# Designing a minibinder for a bacterial DUF6314 protein

The target is a DUF6314 domain-containing protein from bacteria.

Target sequence: MFDLWQELQKINHYHYQSQPGANSVMGWAGAGSGDVTCELDDQQTLYFKEAGQFTLQQNGYTVDTQNEFIWQRLNEHQIKLLHSRFGRNNAVELFVLSYHAETQQWISDAAHVCADDLYSSTVQWQDNAVEFSWTITGPRKQENLHYRYTR

Starting binder, 73 residues: KLVLTKPADPPEAIDQVAGQLGNLDAQDRKLIKILLQMMKERGLDIEKSYQKLLKNANPEDQKVIREAMKEVQ

Predicted structure:
């Protein structure tokens, strides 16, 4: 069984890739990497701080970046992902991941639709890492995001 | 040095830059040009973002911001 909740708590590093489509008004083409700092709340909440750099594919320009995701364990088979864009008290829910034992993957709830945008994501264990991929498809968006989280 | 929240679209990144102005250098000018260029290529309103940068900048940083805008095609 892939225990995503336990593996997330052990993460120290991230690698991130983004490849938006030509007509997307969201996202940056490029890759980044950095450090992850985890803080576990006794309410089954994991604060997941990322700090590092992102390099633009277009010209190799590098910018410092920071980010914070919030993971919430709902039960043994479901984990919610949020972003603290507006602070931890006003976190934005991104999606709920459910465990699929046949594929050993955590997969986003199919009903997670915001306006005309469709979100799809999967999380799997591969090569001693948490591989987290998601896509956003909509009238003005085409984003493919790929995270690799390691110890 | 400028720090951006990931993932940010170019208008949001411009807002973050506007909150971090001071002693802009050549690398910062390139970043501002890149963001404005991306907005233009994606059909977004660059004039509002440009004016927001100027409004929040001291005279030295305004020169850097104007140079960046002149390079946008």
């Amino acid at each position: 069984m892939f225990d995503l909740w336990q593996e997330l708590q052990k993460i120290n590093h991230y690698h991130y890739q983004s490849q938006p489509g030509a007509n997307s008004v969201m996202g940056w083409a490029g890759a980044g990497s950095g450090d992850v700092t985890c803080e576990l709340d006794d309410q089954q909440t994991l604060y997941f701080k990322e700090a590092g750099q992102f390099t633009l594919q277009q010209n190799g320009y590098t910018v410092d970046t920071q980010n914070e995701f919030i993971w919430q364990r709902l039960n043994e088979h479901q984990i919610k992902l949020l972003h603290s864009r507006f602070g931890r008290n006003n976190a934005v829910e991104l999606f709920v991941l459910s465990y699929h034992a046949e594929t050993q993957q955590w997969i986003s709830d199919a009903a997670h639709v915001c306006a005309d945008d469709l979100y799809s994501s999967t999380v799997q264990w591969q090569d001693n890492a948490v591989e987290f991929s998601w896509t956003i498809t909509g009238p003005r968006k085409q984003e493919n995001l790929h995270y690799r989280y390691t110890r | 040095k400028l720090v951006l929240t990931k993932p940010a679209d170019p208008p949001e990144a411009i807002d973050q830059v506007a909150g971090q102005l001071g002693n802009l250098d050549a690398q910062d000018r390139k970043l501002i040009k890149i963001l404005l260029q991306m907005m233009k290529e994606r059909g977004l309103d660059i004039e509002k973002s440009y004016q927001k940068l100027l409004k929040n900048a001291n005279p030295e940083d305004q020169k850097v911001i104007r140079e960046a805008m002149k390079e946008v095609q």

All structures and outcomes here come from a structure prediction model, with no binding measured.

## The N-terminal loop and the helices behind it

Step 1 introduces K6F, Q27W and I34V. The binder's Lys6, in the N-terminal loop, rests against target Tyr16 and Thr65 and pairs its backbone with Gln66. In helix 2, Gln27 makes a backbone hydrogen bond to target Tyr61, and Ile34 contacts Leu56 and Tyr61. The variant comes out behind in the prediction. It has no reliable placement, so the cost cannot be divided between the new aromatics and the shortened side chain.

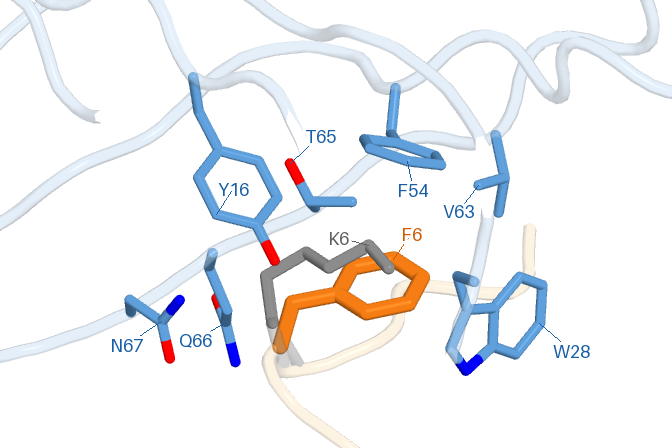
K6F near target Tyr16, Trp28 and Phe54, with the old side chain gray, the new one orange and target residues blue. The close-ups each come from a single predicted structure, whose polar contacts are dashed; the text counts only contacts that most of the models share.

Step 2 changes the same Lys6 and Gln27 with K6M and Q27V. This pair scores above the starting design and becomes the parent sequence, the one on which further mutations are made. Met6 contacts target Trp28, Phe54 and Thr65, keeps the Gln66 pairing and adds a backbone hydrogen bond to Asn67. Binder Ala13 now meets Trp28, while Val27 makes no lasting contact. A flexible, uncharged methionine plausibly suits this aromatic patch, although its effect is not isolated.

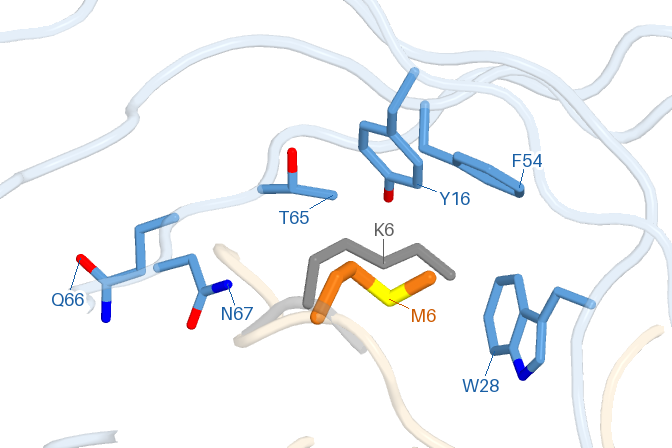
K6M among target Tyr16, Trp28, Phe54 and Thr65.

Step 3 combines Q16E, L35Q and M38L. Binder Gln16, in helix 1, only grazes target Arg85, while Leu35 and Met38 in helix 2 lie against target Trp28. The calculation strongly disfavors the variant and cannot place it with confidence. Putting a polar glutamine against the tryptophan ring is one possible cause.

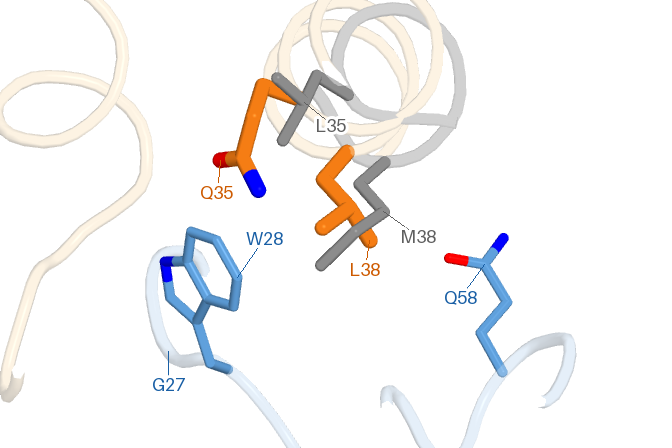
M38L and L35Q near target Gly27, Trp28 and Gln58.

Step 4 alters the loop with K1Y, L4E and P7R. Lys1 forms a salt bridge with target Asp64. Leu4 contacts target Trp28 and Val63 and pairs its backbone with Asp64 and Gln66, much as an extra β-strand would. Pro7 brushes target Asn67, Arg85, Leu145 and Tyr147. The result falls far behind in the prediction, with no dependable pose. Losing the salt bridge or bringing charges into nonpolar surroundings could each contribute.

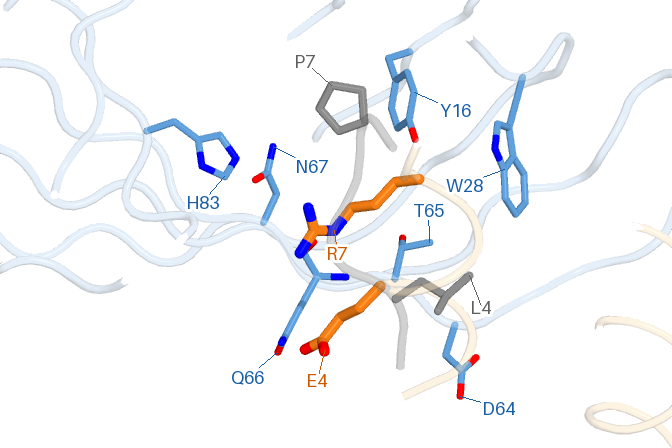
P7R and L4E, laid onto the earlier design's pose, near target Tyr16, Trp28 and Asp64.

Step 5 tries L2M and E12D. Leu2 skims target Asp64, and Glu12 in helix 1 forms a salt bridge with target Arg85. The variant scores below the parent sequence. Met2 remains peripheral and Asp12 keeps the bridge, so the contacts do not explain the drop.

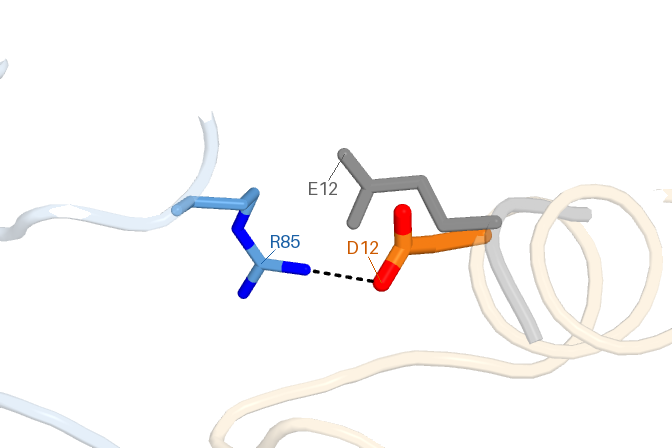
E12D beside target Arg85.

## Around target Trp28, Tyr61 and Val63

Step 6 brings L4V, L31V and E41H. Leu4 sits against target Trp28 and Val63. In helix 2, Leu31 leans on target Tyr61 and Glu41 lightly meets Gln58. This combination comes out far behind in the prediction, and its position on the target is uncertain. Valine is shorter than leucine and may fail to reach the nonpolar surface at either site.

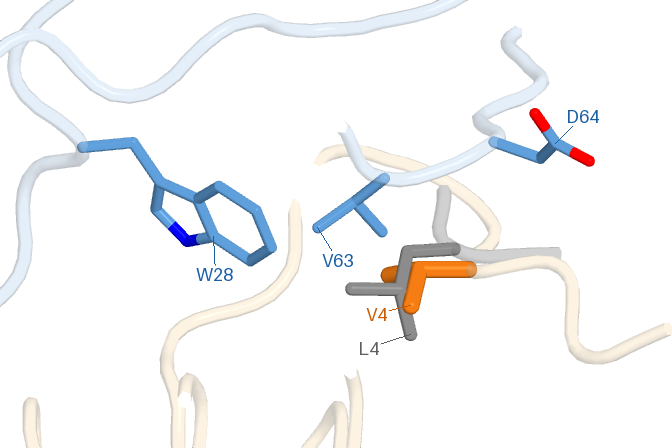
L4V near target Trp28, Val63 and Asp64.

Step 7 makes A8E, L31Y and E41D. Ala8, in the loop, has a backbone hydrogen bond to target Trp28, and Leu31 and Glu41 still face Tyr61 and Gln58. The variant is heavily disfavored by the calculation. No trustworthy pose emerges, so crowding by the larger residues at 8 and 31 is only a guess.

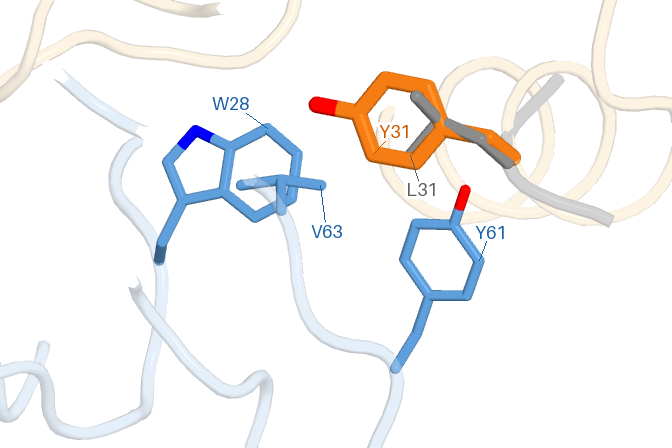
L31Y near target Trp28, Tyr61 and Val63.

Step 8 introduces V3Y, P7V and L35M. Val3 lies along target Asp64, Thr65 and Gln66, Pro7 makes glancing contacts that include Leu145 and Tyr147, and Leu35 rests on Trp28. The design scores far below the parent sequence and finds no settled placement. Removing proline may loosen the loop, though either of the other mutations could be responsible.

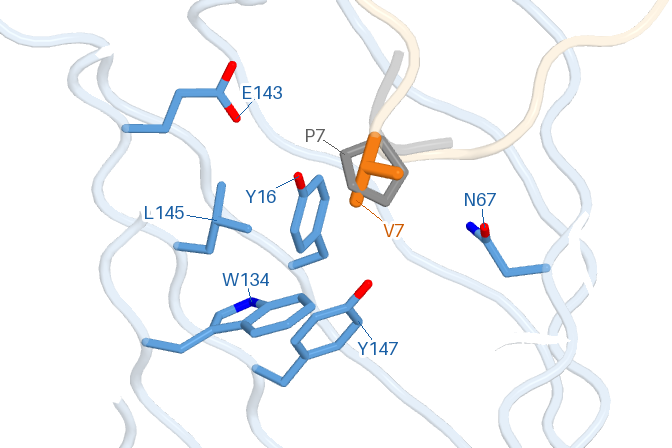
P7V near target Tyr16, Trp134, Leu145 and Tyr147.

Step 9 pairs L4F with Q16L, replacing the leucine against target Trp28 and Val63 and the glutamine at the edge of Arg85. The calculation strongly disfavors it, again without a reliable pose. Charged, smaller and larger replacements for Leu4 have now all appeared in poor variants. That suggests a site fitted to leucine, although none was tested alone.

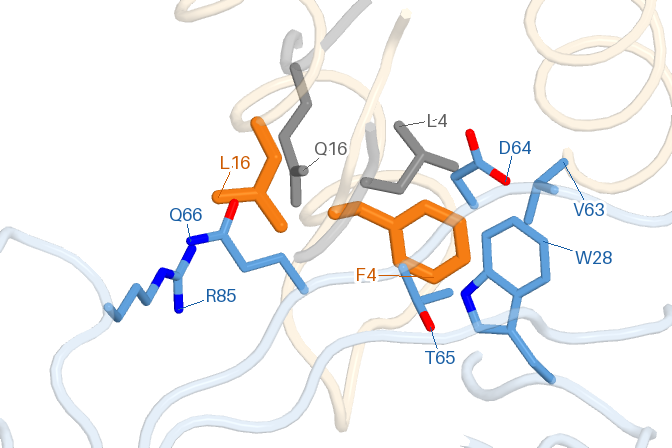
L4F and Q16L with target Trp28, Val63 and Arg85.

## The edge of the loop and the start of helix 1

Step 10 tests L2R with E12D. Leu2 has only marginal contact with target Asp64, while Glu12 pairs with Arg85. The variant lands far behind in the prediction and cannot be placed reliably. Because step 5 also carried Asp12 and fared less badly, Arg2 is the likelier cause of the extra loss, for reasons the contacts do not reveal.

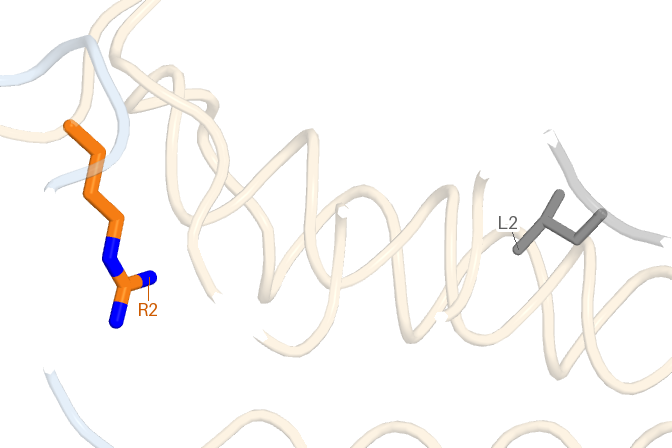
L2R, laid onto the earlier design's pose, with no target residue close enough to draw.

Step 11 combines V3T, G22Q and L44I. Val3 runs along target Asp64 to Gln66, Gly22 has no persistent contact, and Leu44, in the loop after helix 2, touches target Val25. The variant scores below the parent sequence. Thr3 keeps valine's contacts, Gln22 makes no steady ones, and binder Pro11 gains target Met26. However, Ile44 only brushes Val25 and Met26, and binder Met6 loses its backbone pairing with Gln66. These losses may account for the decline.

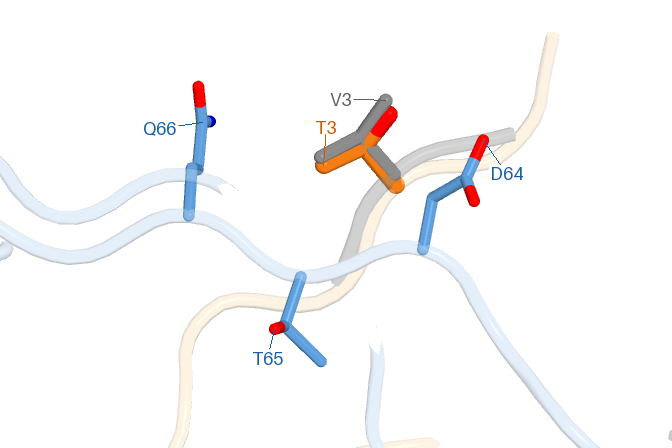
V3T along target Asp64, Thr65 and Gln66.

Step 12 introduces P10L, E12D and V27Q. Pro10, at the start of helix 1, grazes target Gly27 and Trp28, Glu12 bridges to Arg85, and Val27 has no lasting partner. The variant is favored by the calculation and becomes the parent sequence. Leu10 contacts target Met26 and Trp28 and forms a backbone hydrogen bond with Met26, plausibly because leucine has the amide hydrogen that proline lacks. Asp12 keeps the salt bridge, and Gln27 recovers the bond to Tyr61 and rests against it. Elsewhere, binder Thr5 hydrogen-bonds to target Gln66, Met6 reaches Tyr16 and Pro11 meets Met26, though Met38 leaves Trp28. Since Asp12 also appeared in two poorer variants, positions 10 and 27 are the likelier sources of the gain.

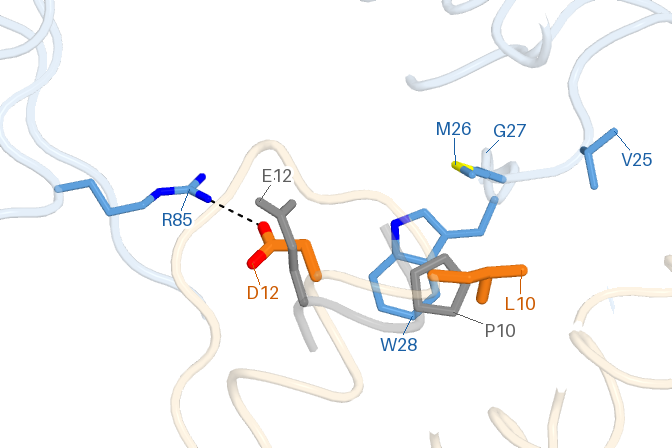
P10L and E12D near target Met26, Trp28 and Arg85.

Step 13 makes L2M and K30E. Leu2 now contacts target Val63, and Lys30 in helix 2 skims Tyr61. The result comes out about level in the prediction, and the parent sequence stays. Met2 only brushes target Val63 and Asp64, while Glu30 settles against Tyr61 and binder Gln27 loses its packing there. These small shifts may offset one another.

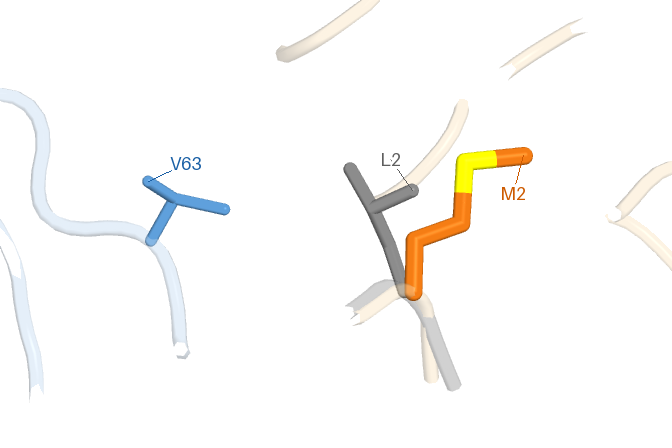
L2M beside target Val63.

## The target's Val25–Trp28 loop and Tyr61 strand

Step 14 combines L10P, G19S and R42S. Leu10 holds target Met26 and Trp28, and Gly19 in helix 1 has no steady contact. Arg42, in helix 2, touches target Val25 and hydrogen-bonds to the backbones of Val25 and Gly27. The design scores far below the parent sequence. Pro10 still touches Met26 but loses the backbone bond, Ser42 keeps Val25 but not Gly27, and Ser19 adds no contact. Binder Thr5 also loses target Gln66 and Arg85, and Met6 loses Tyr16. A weaker modelled hold on the target's loop is a likely explanation.

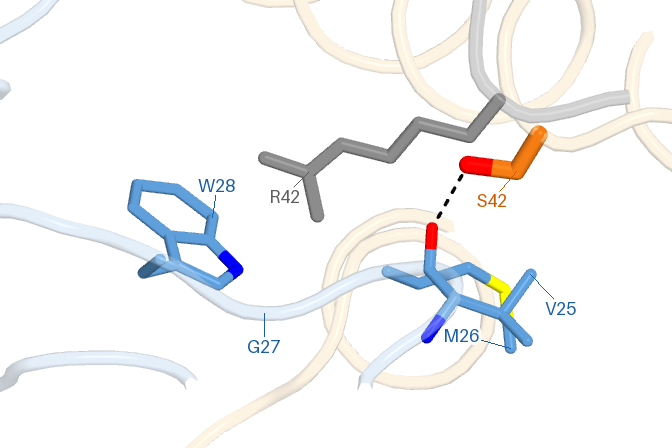
R42S beside target Val25, Met26, Gly27 and Trp28.

Step 15 brings L10V, Q27R and E41T. Leu10 contacts target Met26 and Trp28, Gln27 engages Tyr61, and Glu41 now hydrogen-bonds to Gln58. The variant comes out ahead in the prediction and is carried forward. Val10 keeps the Met26 backbone bond and the Trp28 contact. Arg27 retains the bond to Tyr61 and adds one to the backbone of target Thr62. Thr41 gives up Gln58, while binder Met38 gains target Leu56. Arginine's long reach and ability to donate hydrogen bonds may explain the gain, but all three mutations share the credit.

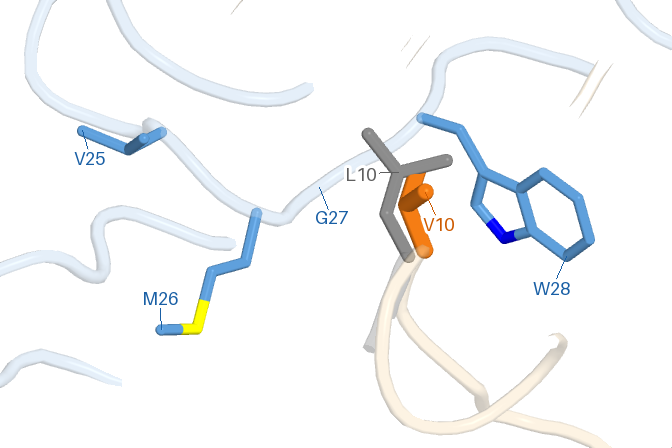
L10V near target Met26 and Trp28.

Step 16 tries L2K, R27E and L31V. Leu2 lightly touches target Val63 and Asp64, Arg27 bonds to Tyr61 and Thr62, and Leu31 rests on Tyr61. The calculation disfavors this set by a wide margin. Lys2 stays peripheral, Glu27 has no stable contact, and Val31 merely grazes Val63. New contacts from binder Met6 to target His83 and from Met38 to Trp28 apparently cannot make up for helix 2 letting go of Tyr61.

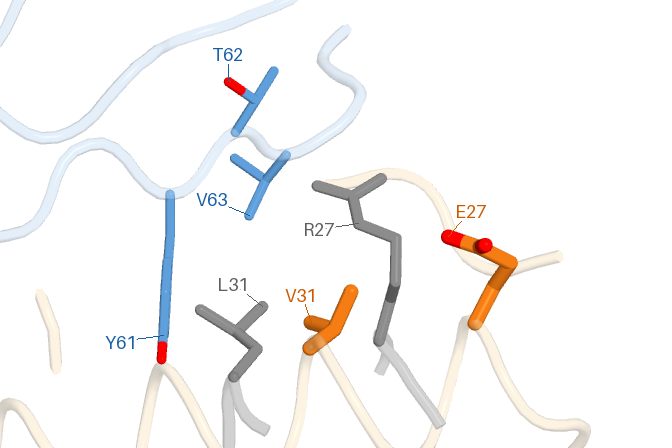
R27E and L31V near target Tyr61, Thr62 and Val63.

Step 17 applies R27E and R42S, replacing the arginines that bond to the target backbone at Thr62 and at Val25 and Gly27. It scores far below the parent sequence. Glu27 keeps the Tyr61 bond but loses Thr62, as expected if a side-chain donor is needed there. Ser42 touches target Met26 without either of arginine's bonds. The binder's loop shifts too: Met6 trades target Trp28 and Phe54 for Asn67, Pro7 meets Trp28, and Thr5 leaves Arg85. The arginines probably help hold the whole binder in position.

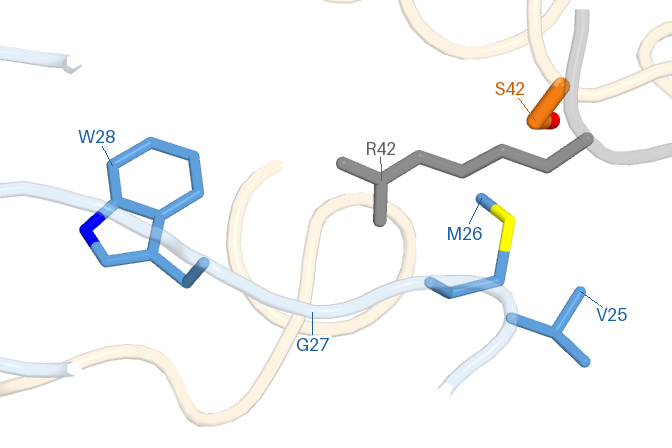
R42S near target Val25, Met26 and Gly27.

Step 18 introduces V10W and P11E. Val10 bonds to the backbone of target Met26 and contacts Trp28, while Pro11 rests on Met26. The variant ends up far behind in the prediction. Yet Trp10 keeps its contacts and adds others with target Met26, Gly27 and Leu56, while Glu11 and binder Asp9 form salt bridges with target Arg140 and Lys141. Meanwhile, binder Met6 loses its Gln66 pairing, Arg27 its Tyr61 bond and Thr5 its Arg85 contact. The new interactions may pull the binder out of alignment, a reminder that more contacts need not mean a better design.

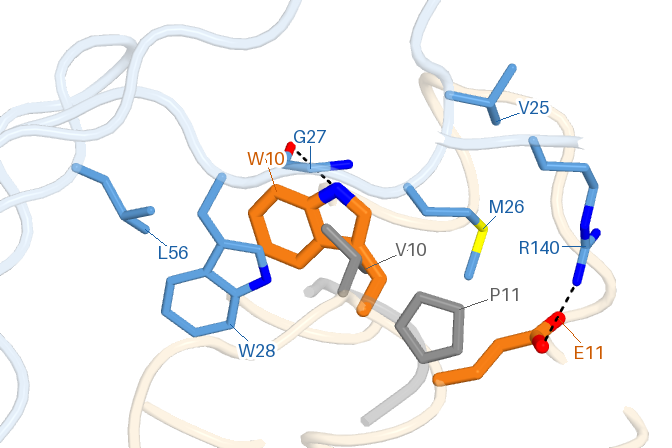
V10W and P11E near target Met26, Trp28, Leu56 and Arg140.

Step 19 makes K1E, V3Y and I34M. Lys1 pairs with target Asp64, Val3 lies along Asp64 to Gln66, and Ile34 contacts Tyr61. The design is strongly disfavored by the calculation. Glu1 puts a negative charge beside Asp64 and Tyr3 loses Thr65, although Met34 adds Leu56. Binder Met6 loses its Gln66 pairing, Arg27 its Thr62 bond and Lys30 its Tyr61 contact. Charge repulsion and tyrosine's bulk may both disturb the loop's fit along the target strand.

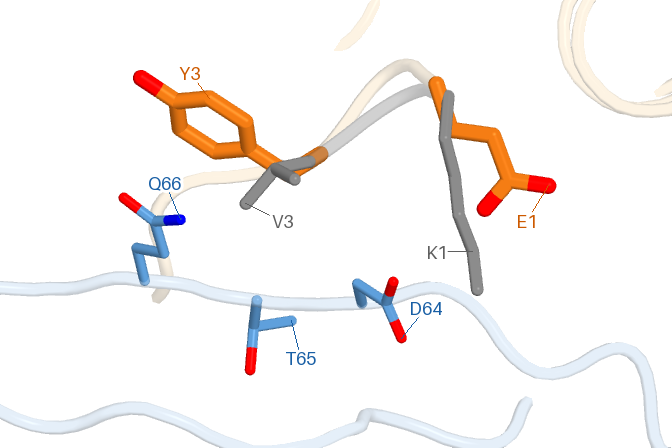
V3Y and K1E along target Asp64, Thr65 and Gln66.

## The whole interface

The best design is the one from step 15, carrying K6M, P10V, E12D, Q27R and E41T relative to the start. It scores far above the starting design, and its predicted interface is confident.

Final sequence: KLVLTMPADVPDAIDQVAGQLGNLDARDRKLIKILLQMMKTRGLDIEKSYQKLLKNANPEDQKVIREAMKEVQ

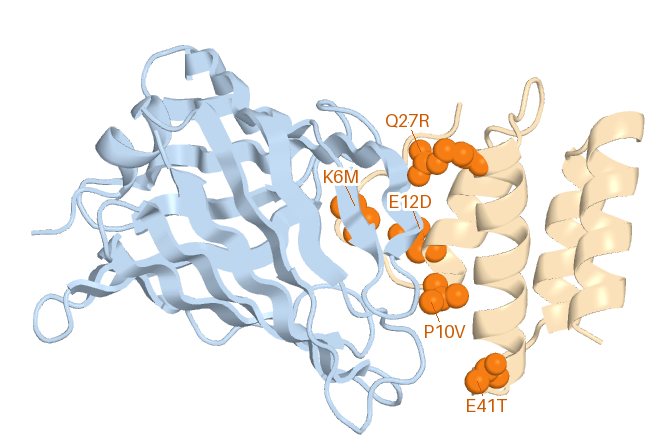
The final complex, with the target pale blue, the binder pale orange and side chains that differ from the start as orange spheres.

The predictions favor a binder whose N-terminal loop pairs its backbone with target Asp64 and Gln66. Along that loop they favor a positive residue at 1 opposite Asp64, a compact valine at 3, leucine at 4 against Trp28 and Val63, and methionine at 6 among Tyr16, Trp28 and Phe54. Pro7 lies against target Tyr16, Trp134 and Leu145. In helix 1, they favor a modest nonpolar residue at 10 whose backbone can bond to target Met26, and an acidic residue at 12 facing Arg85.

In helix 2, the favored pattern is arginine at 27 and 42, reaching the target's backbone, with nonpolar side chains between them: Leu31 and Ile34 on target Tyr61, Leu35 on Trp28 and Met38 on Leu56.

Most mutations were tested in groups, so the cautions are inferences. The predictions argue against negative charge at 1 or 27, replacing Leu4, Pro7 or Leu31, aromatic bulk at 3, proline or tryptophan at 10, and shortening Arg42. They also disfavor gaining contacts at the expense of the backbone hydrogen bonds that align the binder.